The target is the THUMP domain of the probable tRNA sulfurtransferase from Halobacterium salinarum.

Target sequence: GRAADAAADTFGVVSASPAVSVAPDLDAISDALAAAARAHYDGGAFAVDARRAGTHDFDSHDVNRVGGDAVWAAVEDDFQPVVDLDDPDITFFVEVRDAEAFVFLTH

Starting antibody Fv, with heavy (HC) and light (LC) chains each numbered sequentially: VH: QVQLVQSGAEVKKPGASVKVSCKGSGYNFAGSAMHWVRQAPGQRLEWIGEIIPLFNRKKYNQKFKGRVTLTVDISASTAYMELSSLRSEDTAVYYCARLGFDDRGNIWGQGTLVTVSS VL: DVVMTQSPLSLPVTPGEPASISCRSSQSLVNSKGKTYFNWYLQKPGQSPQLLIYGVSNRASGVPDRFSGSGSGTDFTLKISRVEAEDVGVYYCMQFFGGTLTFGQGTKVEIK

The predicted pose of the binder on its target:
């Protein structure tokens, strides 16, 4: 669908999970990242990589920080998570557009 | 080359506080958890806590509740462990380390001897 | 708290002979995805600890193949097929499941 097409266009190199479309605000994005982490995180080092197209009262650094914390919190009771922005084993991607945000992951 | 370099040995009296520093280099300091572990003479390794600099997320071993504070200075790539209300049984070598699931968890500082004596 | 119990606590060895160290946890260290949060460390005399085996059975970089780890859930074993003089030190098991980290008491391996 549209979300999967956005993920493929954005990154093009690796297979992506099915993407989730949510409201373009930090709370909705964080909830989607937490859900994605619970469903797909399997250990290893993770990173959150956000891109923003449009005008919002938060930037991609806000998403990476708040979203990364949400991923960590979602999995810490079942894993010992590791963050590595340079050499992650798994990346949670966020694309923020004017009317929606997409959350997906690749390996 | 990844390194963790700790501050030097300290001698303290009971009731005082000590603050040990750990400077990381050669890796993404902000995005990696820093752990603190101690070893009293002849005793096992004992986990004190962890801090994730990027999230300012902290977790402490309950044994040290209320006496330990973990902080970081990201611009200086330095982590700090402060232990207050020192007792003689706090005499130990204190290590900072990256601990974990794979080879990335094989980076330890050189250790800082803290001696607590009257 | 998770309790980690090593056996033996002291292990005098003759070079060239095998050695075996066991470690038991008071709780399963396996998460919902089947990962086991259990490592072995070696602390040589006068040195910081170093990772030997991670995830039960994976040798860390530079660790000789005479070291092997095995185990399940709550019972873990480190084996040295032929002990060498450089293998002396204190071996620690560690669990890091569920937000806590606990080390075993240590097993001191020394040449007799």
């Amino acid at each position: 669908g549209r979300a999967a097409d956005a993920a493929a266009d954005t990154f093009g190199v690796v297979s992506a999970s099915p993407a989730v479309s949510v409201a373009p605000d930090l709370d909705a994005i964080s909830d989607a990242l937490a859900a994605a982490a619970r469903a797909h995180y399997d250990g290893g080092a993770f990173a959150v990589d956000a891109r923003r197209a449009g005008t919002h009262d938060f930037d991609s650094h806000d998403v990476n920080r708040v979203g990364g914390d949400a991923v960590w919190a979602a999995v810490e009771d079942d894993f010992q998570p590791v963050v590595d922005l340079d050499d992650p084993d798994i990346t949670f991607f966020v694309e923020v557009r004017d009317a929606e945000a997409f959350v997906f992951l690749t390996h | 080359q990844v390194q963790l370099v700790q501050s030097g040995a300290e001698v303290k009296k009971p009731g005082a506080s000590v603050k040990v520093s750990c400077k990381g280099s050669g890796y993404n300091f902000a995005g990696s958890a820093m752990h603190w572990v101690r070893q009293a003479p002849g005793q096992r390794l004992e986990w004190i806590g962890e801090i994730i600099p990027l999230f300012n997320r902290k977790k402490y071993n309950q044994k040290f509740k209320g006496r330990v504070t973990l902080t970081v200075d990201i611009s200086a790539s330095t982590a700090y462990m402060e232990l207050s209300s020192l007792r003689s049984e706090d005499t130990a070598v204190y290590y900072c380390a990256r601990l974990g699931f794979d080879d990335r968890g094989n980076i330890w500082g050189q250790g800082t001897l803290v001696t607590v004596s009257s | 708290d998770v309790v980690m119990t090593q056996s033996p606590l002291s292990l005098p060895v003759t070079p060239g002979e095998p050695a075996s160290i066991s470690c038991r946890s008071s709780q399963s260290l396996v998460n919902s995805k089947g990962k086991t949060y259990f490592n072995w460390y070696l602390q040589k005399p006068g040195q910081s600890p170093q990772l030997l085996i991670y995830g039960v059975s994976n040798r860390a970089s530079g660790v000789p193949d005479r070291f092997s780890g095995s185990g399940s859930g709550t019972d873990f074993t480190l084996k040295i097929s032929r002990v060498e003089a450089e293998d002396v030190g204190v071996y620690y098991c560690m669990q890091f499941f569920g937000g806590t980290l606990t080390f075993g008491q240590g097993t001191k391996v020394e040449i007799k």

All structures and binding effects described here are computed, not measured.

Our first candidate, HC G31L + LC K35R, gives a predicted affinity that is severely compromised. Originally, HC G31 in CDR-H1 grazes target V83 and D84, and LC K35 in CDR-L1 grazes target D42 and G43. The larger side chains may not fit, but without a reliable pose we cannot blame either. The starting design remains our baseline.

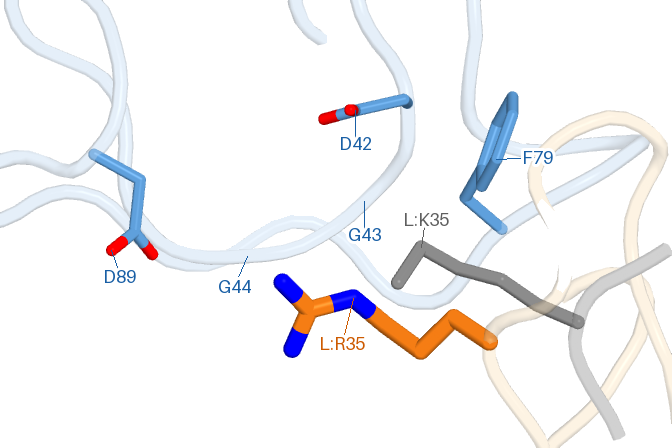
LC K35R, old side chain gray and new orange, with target D42, G43, F79 and D89 in blue. Dashes in these pictures mark polar contacts in a single prediction; only those that persist from model to model count as bonds in the text.

What LC N31D + LC Y37L produces is much weaker predicted binding, so we drop it. In CDR-L1, the asparagine hydrogen-bonds to the backbone of target D78, and the tyrosine rests against target F79 and Q80. The mutant cannot be placed with confidence, though a new carboxylate beside that aspartate could plausibly be repelled.

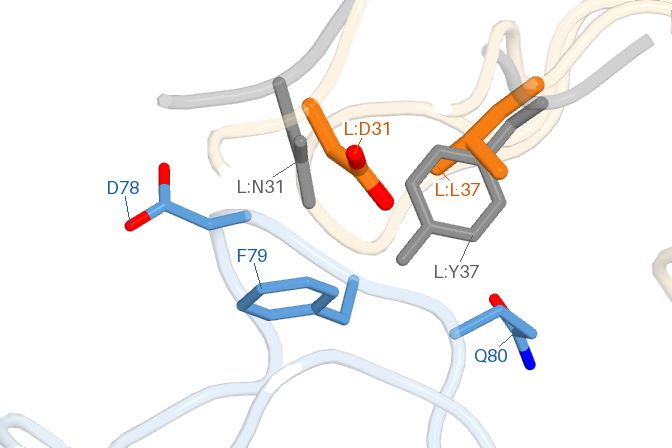
LC N31D + LC Y37L with target D78, F79 and Q80.

Upon HC R104E + LC V56I, the complex is expected to form about as readily, and the baseline stands. The CDR-H3 charge reversal removes a salt bridge to target D89, suggesting that this bridge is dispensable. Neither side chain at LC 56 makes lasting contact.

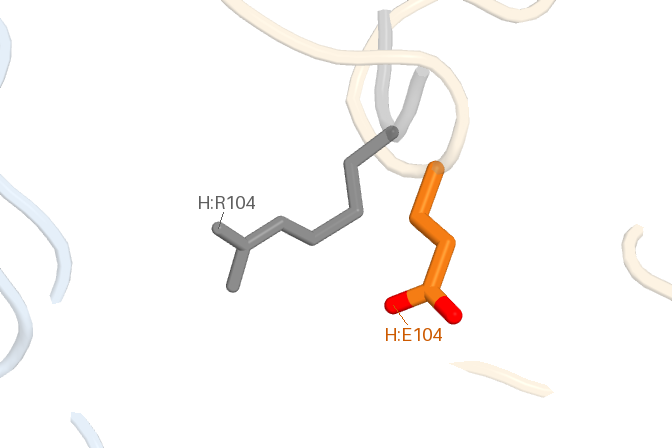
HC R104E, with the old binder superimposed on the new pose and no target residue near enough to draw.

Predicted affinity following HC I52M + HC F101A + LC L101Y turns out slightly higher. The CDR-H2 methionine keeps isoleucine's contact with target W72 and also reaches target V83. The CDR-L3 tyrosine adds a hydrogen bond to target Q80, which a leucine side chain cannot offer. HC 101 has no stable contact before or after. We cannot divide the credit, and all three mutations enter the baseline.

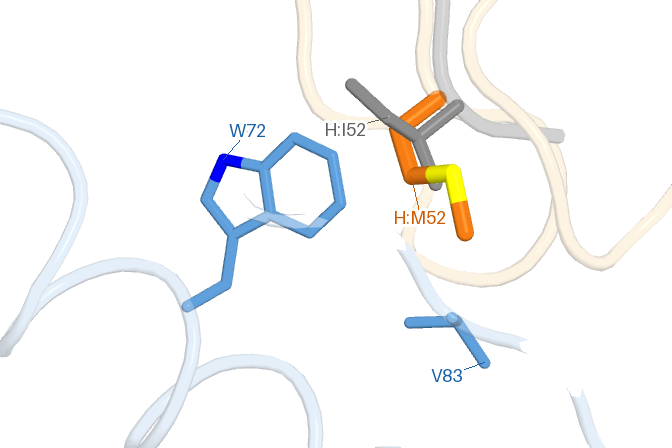
HC I52M with target W72 and V83.

The HC S32Y + HC N56G + HC G100L candidate is modelled to engage the target more strongly than the baseline does. None of the old residues holds a contact. Now the tyrosine lies against target V82, and the leucine brushes target Q80 and V82. HC 56 stays uninvolved, while HC A33 gains contact with target W72. Better coverage of nonpolar surface probably helps, and we carry all three forward.

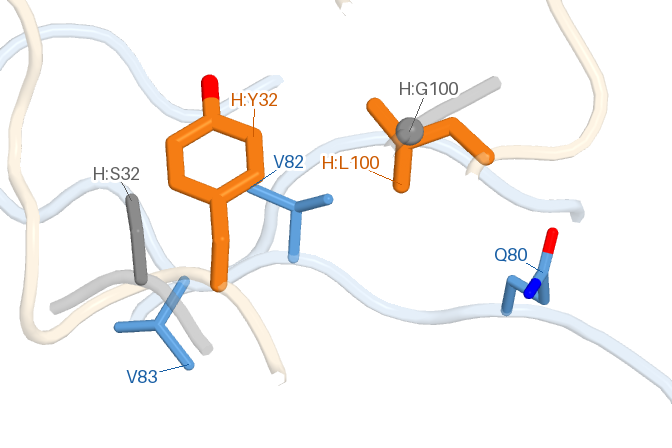
HC S32Y + HC G100L with target Q80, V82 and V83.

Introduced into this baseline, HC A33G + HC R57H + HC L100G gives a computed affinity that is sharply reduced, and we discard it. The glycines give up contact with target W72 and V82. In CDR-H2, arginine's salt bridges to target D69 and E76 give way to histidine's hydrogen bond with that aspartate, and HC K59 loses its bridge to target D77. A mostly neutral histidine probably suits this acidic helix less well.

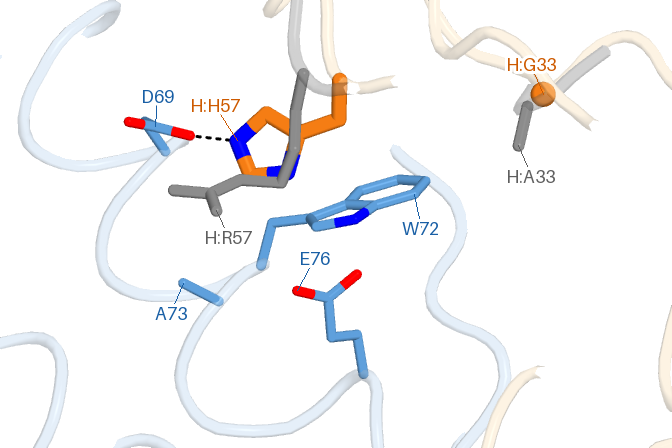
HC A33G + HC R57H with target D69, W72, A73 and E76.

What HC N28T + LC V30P produces is tighter predicted binding, making it the new baseline. The asparagine only skims target V83 and D84, and neither new residue holds a contact, so direct interactions do not explain the gain. The loops may settle differently: HC L100 now sits against target V82, while LC K33 meets target D78 and hydrogen-bonds to the backbone of target R38.

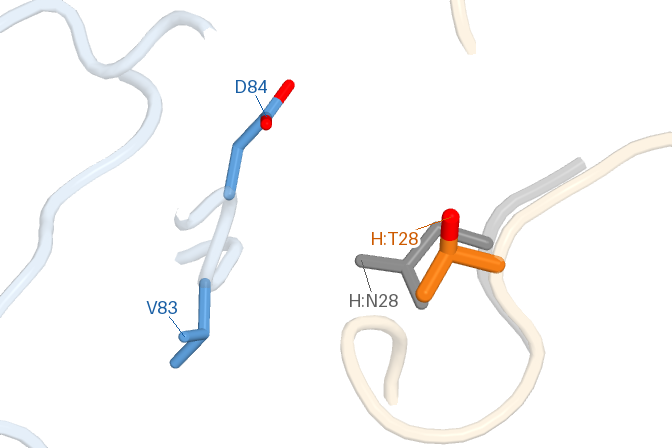
HC N28T with target V83 and D84.

With HC A33G + LC Y37F + LC Y101L, the modelled complex forms about as readily, so we keep the baseline. Glycine loosens the contact with target W72, phenylalanine retains target F79 but not Q80, and leucine loses the hydrogen bond to that glutamine. These contacts appear expendable here.

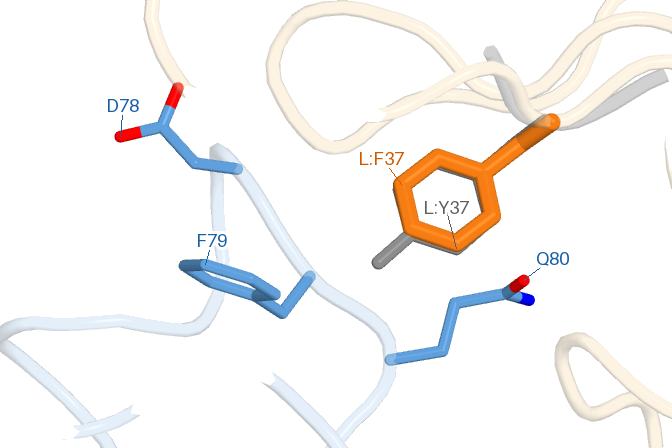
LC Y37F with target D78, F79 and Q80.

Computed affinity following HC Y32W + HC E50K + LC K35Y turns out essentially unchanged, and the baseline stays. Tryptophan covers target V82 as tyrosine does. HC K50 turns a like-charge encounter with target E76 into a salt bridge, but HC K59 loses its own bridge there, perhaps cancelling the benefit. LC Y35 gives up a salt bridge to target D42 while keeping the hydrogen bond to its backbone.

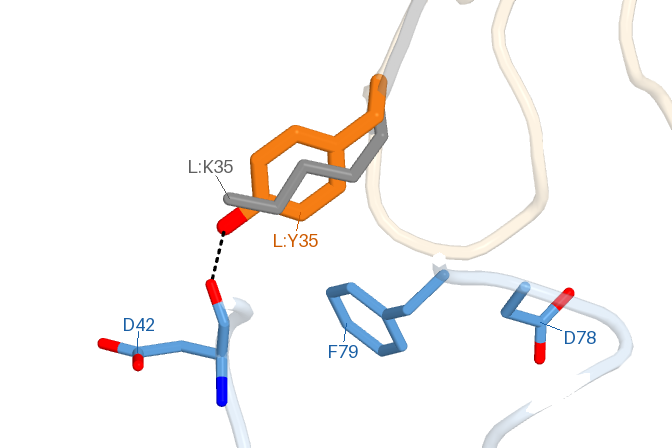
LC K35Y with target D42, D78 and F79.

The HC R57E + HC K59T candidate is predicted to engage the target far less strongly than the baseline, and we set it aside. It removes the positive charges that pair with target D69, E76 and D77, and adds a negative one. No trustworthy pose emerges, but lost attraction and new repulsion at the acidic helix are likely causes.

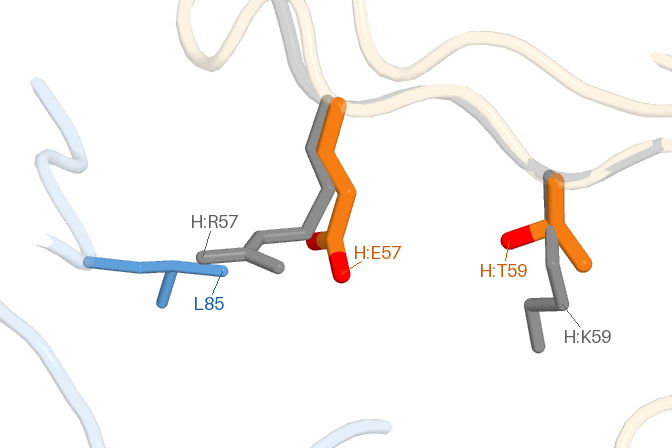
HC R57E + HC K59T, with the old binder overlaid on the new pose and target L85 drawn.

Introduced together, HC A33G + HC R104E + LC Y101I gives a predicted affinity that is roughly conserved, leaving the baseline in place. Contact with target W72 fades at HC 33, and the salt bridge to target D89 and tyrosine's bond to target Q80 disappear. New contacts may compensate: HC F55 reaches target F46 and R65, and LC Y37 bonds to the backbone of target Q80.

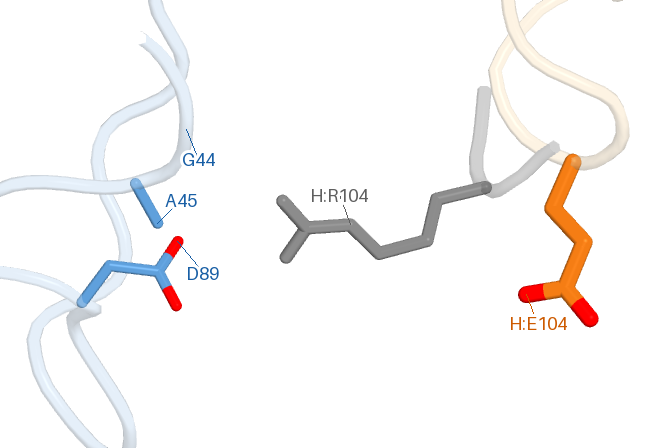
HC R104E with target G44, A45 and D89.

What HC R104E + LC Y37L produces is practically unaltered binding in the model, and neither mutation is kept. The bridge to target D89 goes, and leucine merely brushes target D78 and Q80, losing the ring's packing. This tolerance points toward LC N31D in our second candidate, although the baseline has since changed.

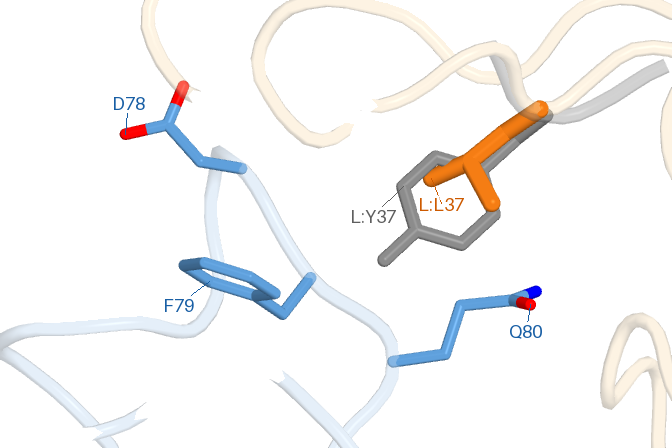
LC Y37L with target D78, F79 and Q80.

Upon HC T28N + HC L100G + HC A101F, all reversions, the complex is predicted to form about as readily, and the baseline holds. Asparagine skims target V83, glycine lets go of target V82, and phenylalanine leans on target Q80 in place of alanine's backbone hydrogen bond. With HC L100G and HC A33G now tolerated in separate candidates, HC R57H becomes the leading suspect in our sixth.

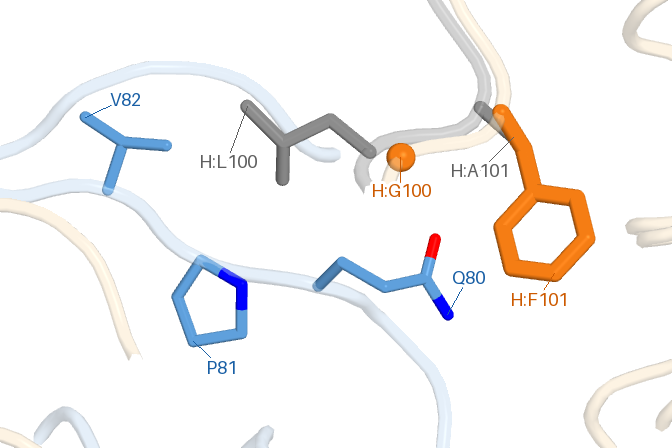
HC L100G + HC A101F with target Q80, P81 and V82.

Expected affinity following HC Y32V + HC R104Q + LC K35Y turns out much the same, so we adopt none of them. The smaller valine scarcely reaches target V82, and glutamine loses the bridge to target D89. Tyrosine hydrogen-bonds to target D42 and still lies against target F79, which may explain how it stands in for lysine.

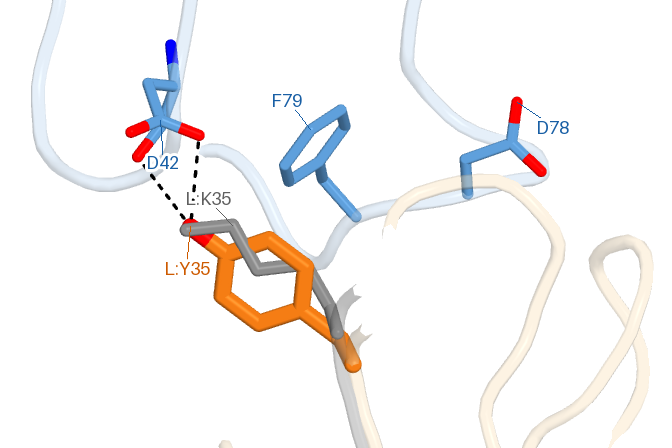
LC K35Y with target D42, D78 and F79.

The HC A101S + LC Y37L + LC F97L candidate is computed to engage the target about as strongly as the baseline, which we retain. Serine keeps the backbone hydrogen bond to target Q80 and adds one through its hydroxyl. That may offset the packing on target F79 and Q80 lost at LC 37. LC 97 has no persistent contact either way.

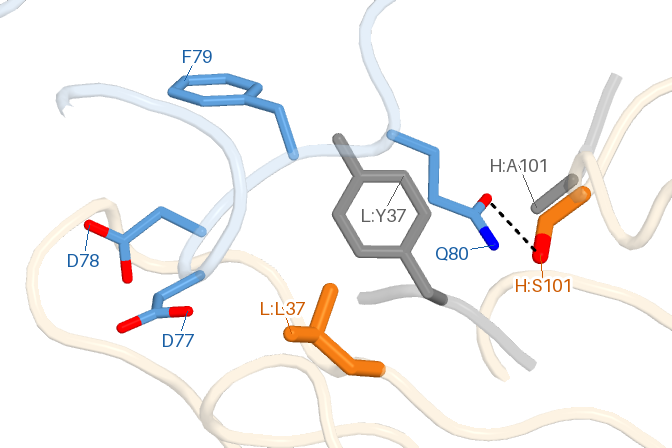
HC A101S + LC Y37L with target D77, D78, F79 and Q80.

The best design overall is therefore our seventh candidate, predicted to bind far better than the start. It carries HC N28T + HC S32Y + HC I52M + HC N56G + HC G100L + HC F101A + LC V30P + LC L101Y.

Final sequence: VH: QVQLVQSGAEVKKPGASVKVSCKGSGYTFAGYAMHWVRQAPGQRLEWIGEIMPLFGRKKYNQKFKGRVTLTVDISASTAYMELSSLRSEDTAVYYCARLLADDRGNIWGQGTLVTVSS VL: DVVMTQSPLSLPVTPGEPASISCRSSQSLPNSKGKTYFNWYLQKPGQSPQLLIYGVSNRASGVPDRFSGSGSGTDFTLKISRVEAEDVGVYYCMQFFGGTYTFGQGTKVEIK

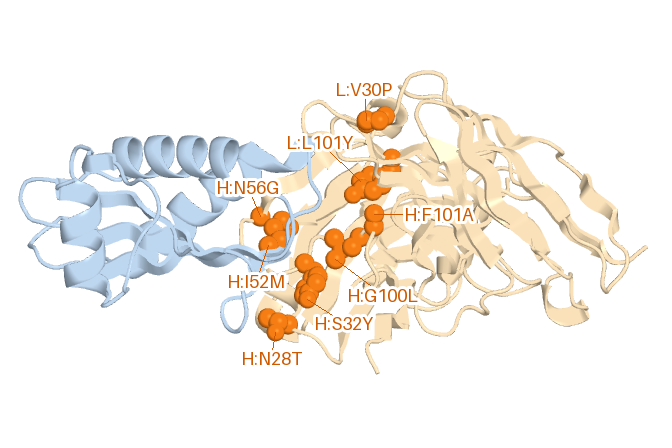
The final complex, target pale blue and binder pale orange, with side chains that differ from the start as orange spheres.

So what does this target want? The predictions most clearly favor positive side chains at HC 57 and HC 59, facing target D69, E76 and D77. They also favor nonpolar cover over target W72, V82 and V83, supplied by methionine at HC 52, an aromatic ring at HC 32 and the never-varied HC F55. On the light chain, the favored design has a neutral hydrogen-bond donor at LC 31 for the backbone of target D78, and either lysine or tyrosine serves at LC 35 beside target D42 and F79.

There is latitude at HC 101, HC 104, LC 37 and LC 101. The predictions argue against stripping positive charge from HC 57 and HC 59, placing an acid at LC 31, or combining HC G31L + LC K35R. Since every candidate changes several residues, these preferences for individual positions remain inferences.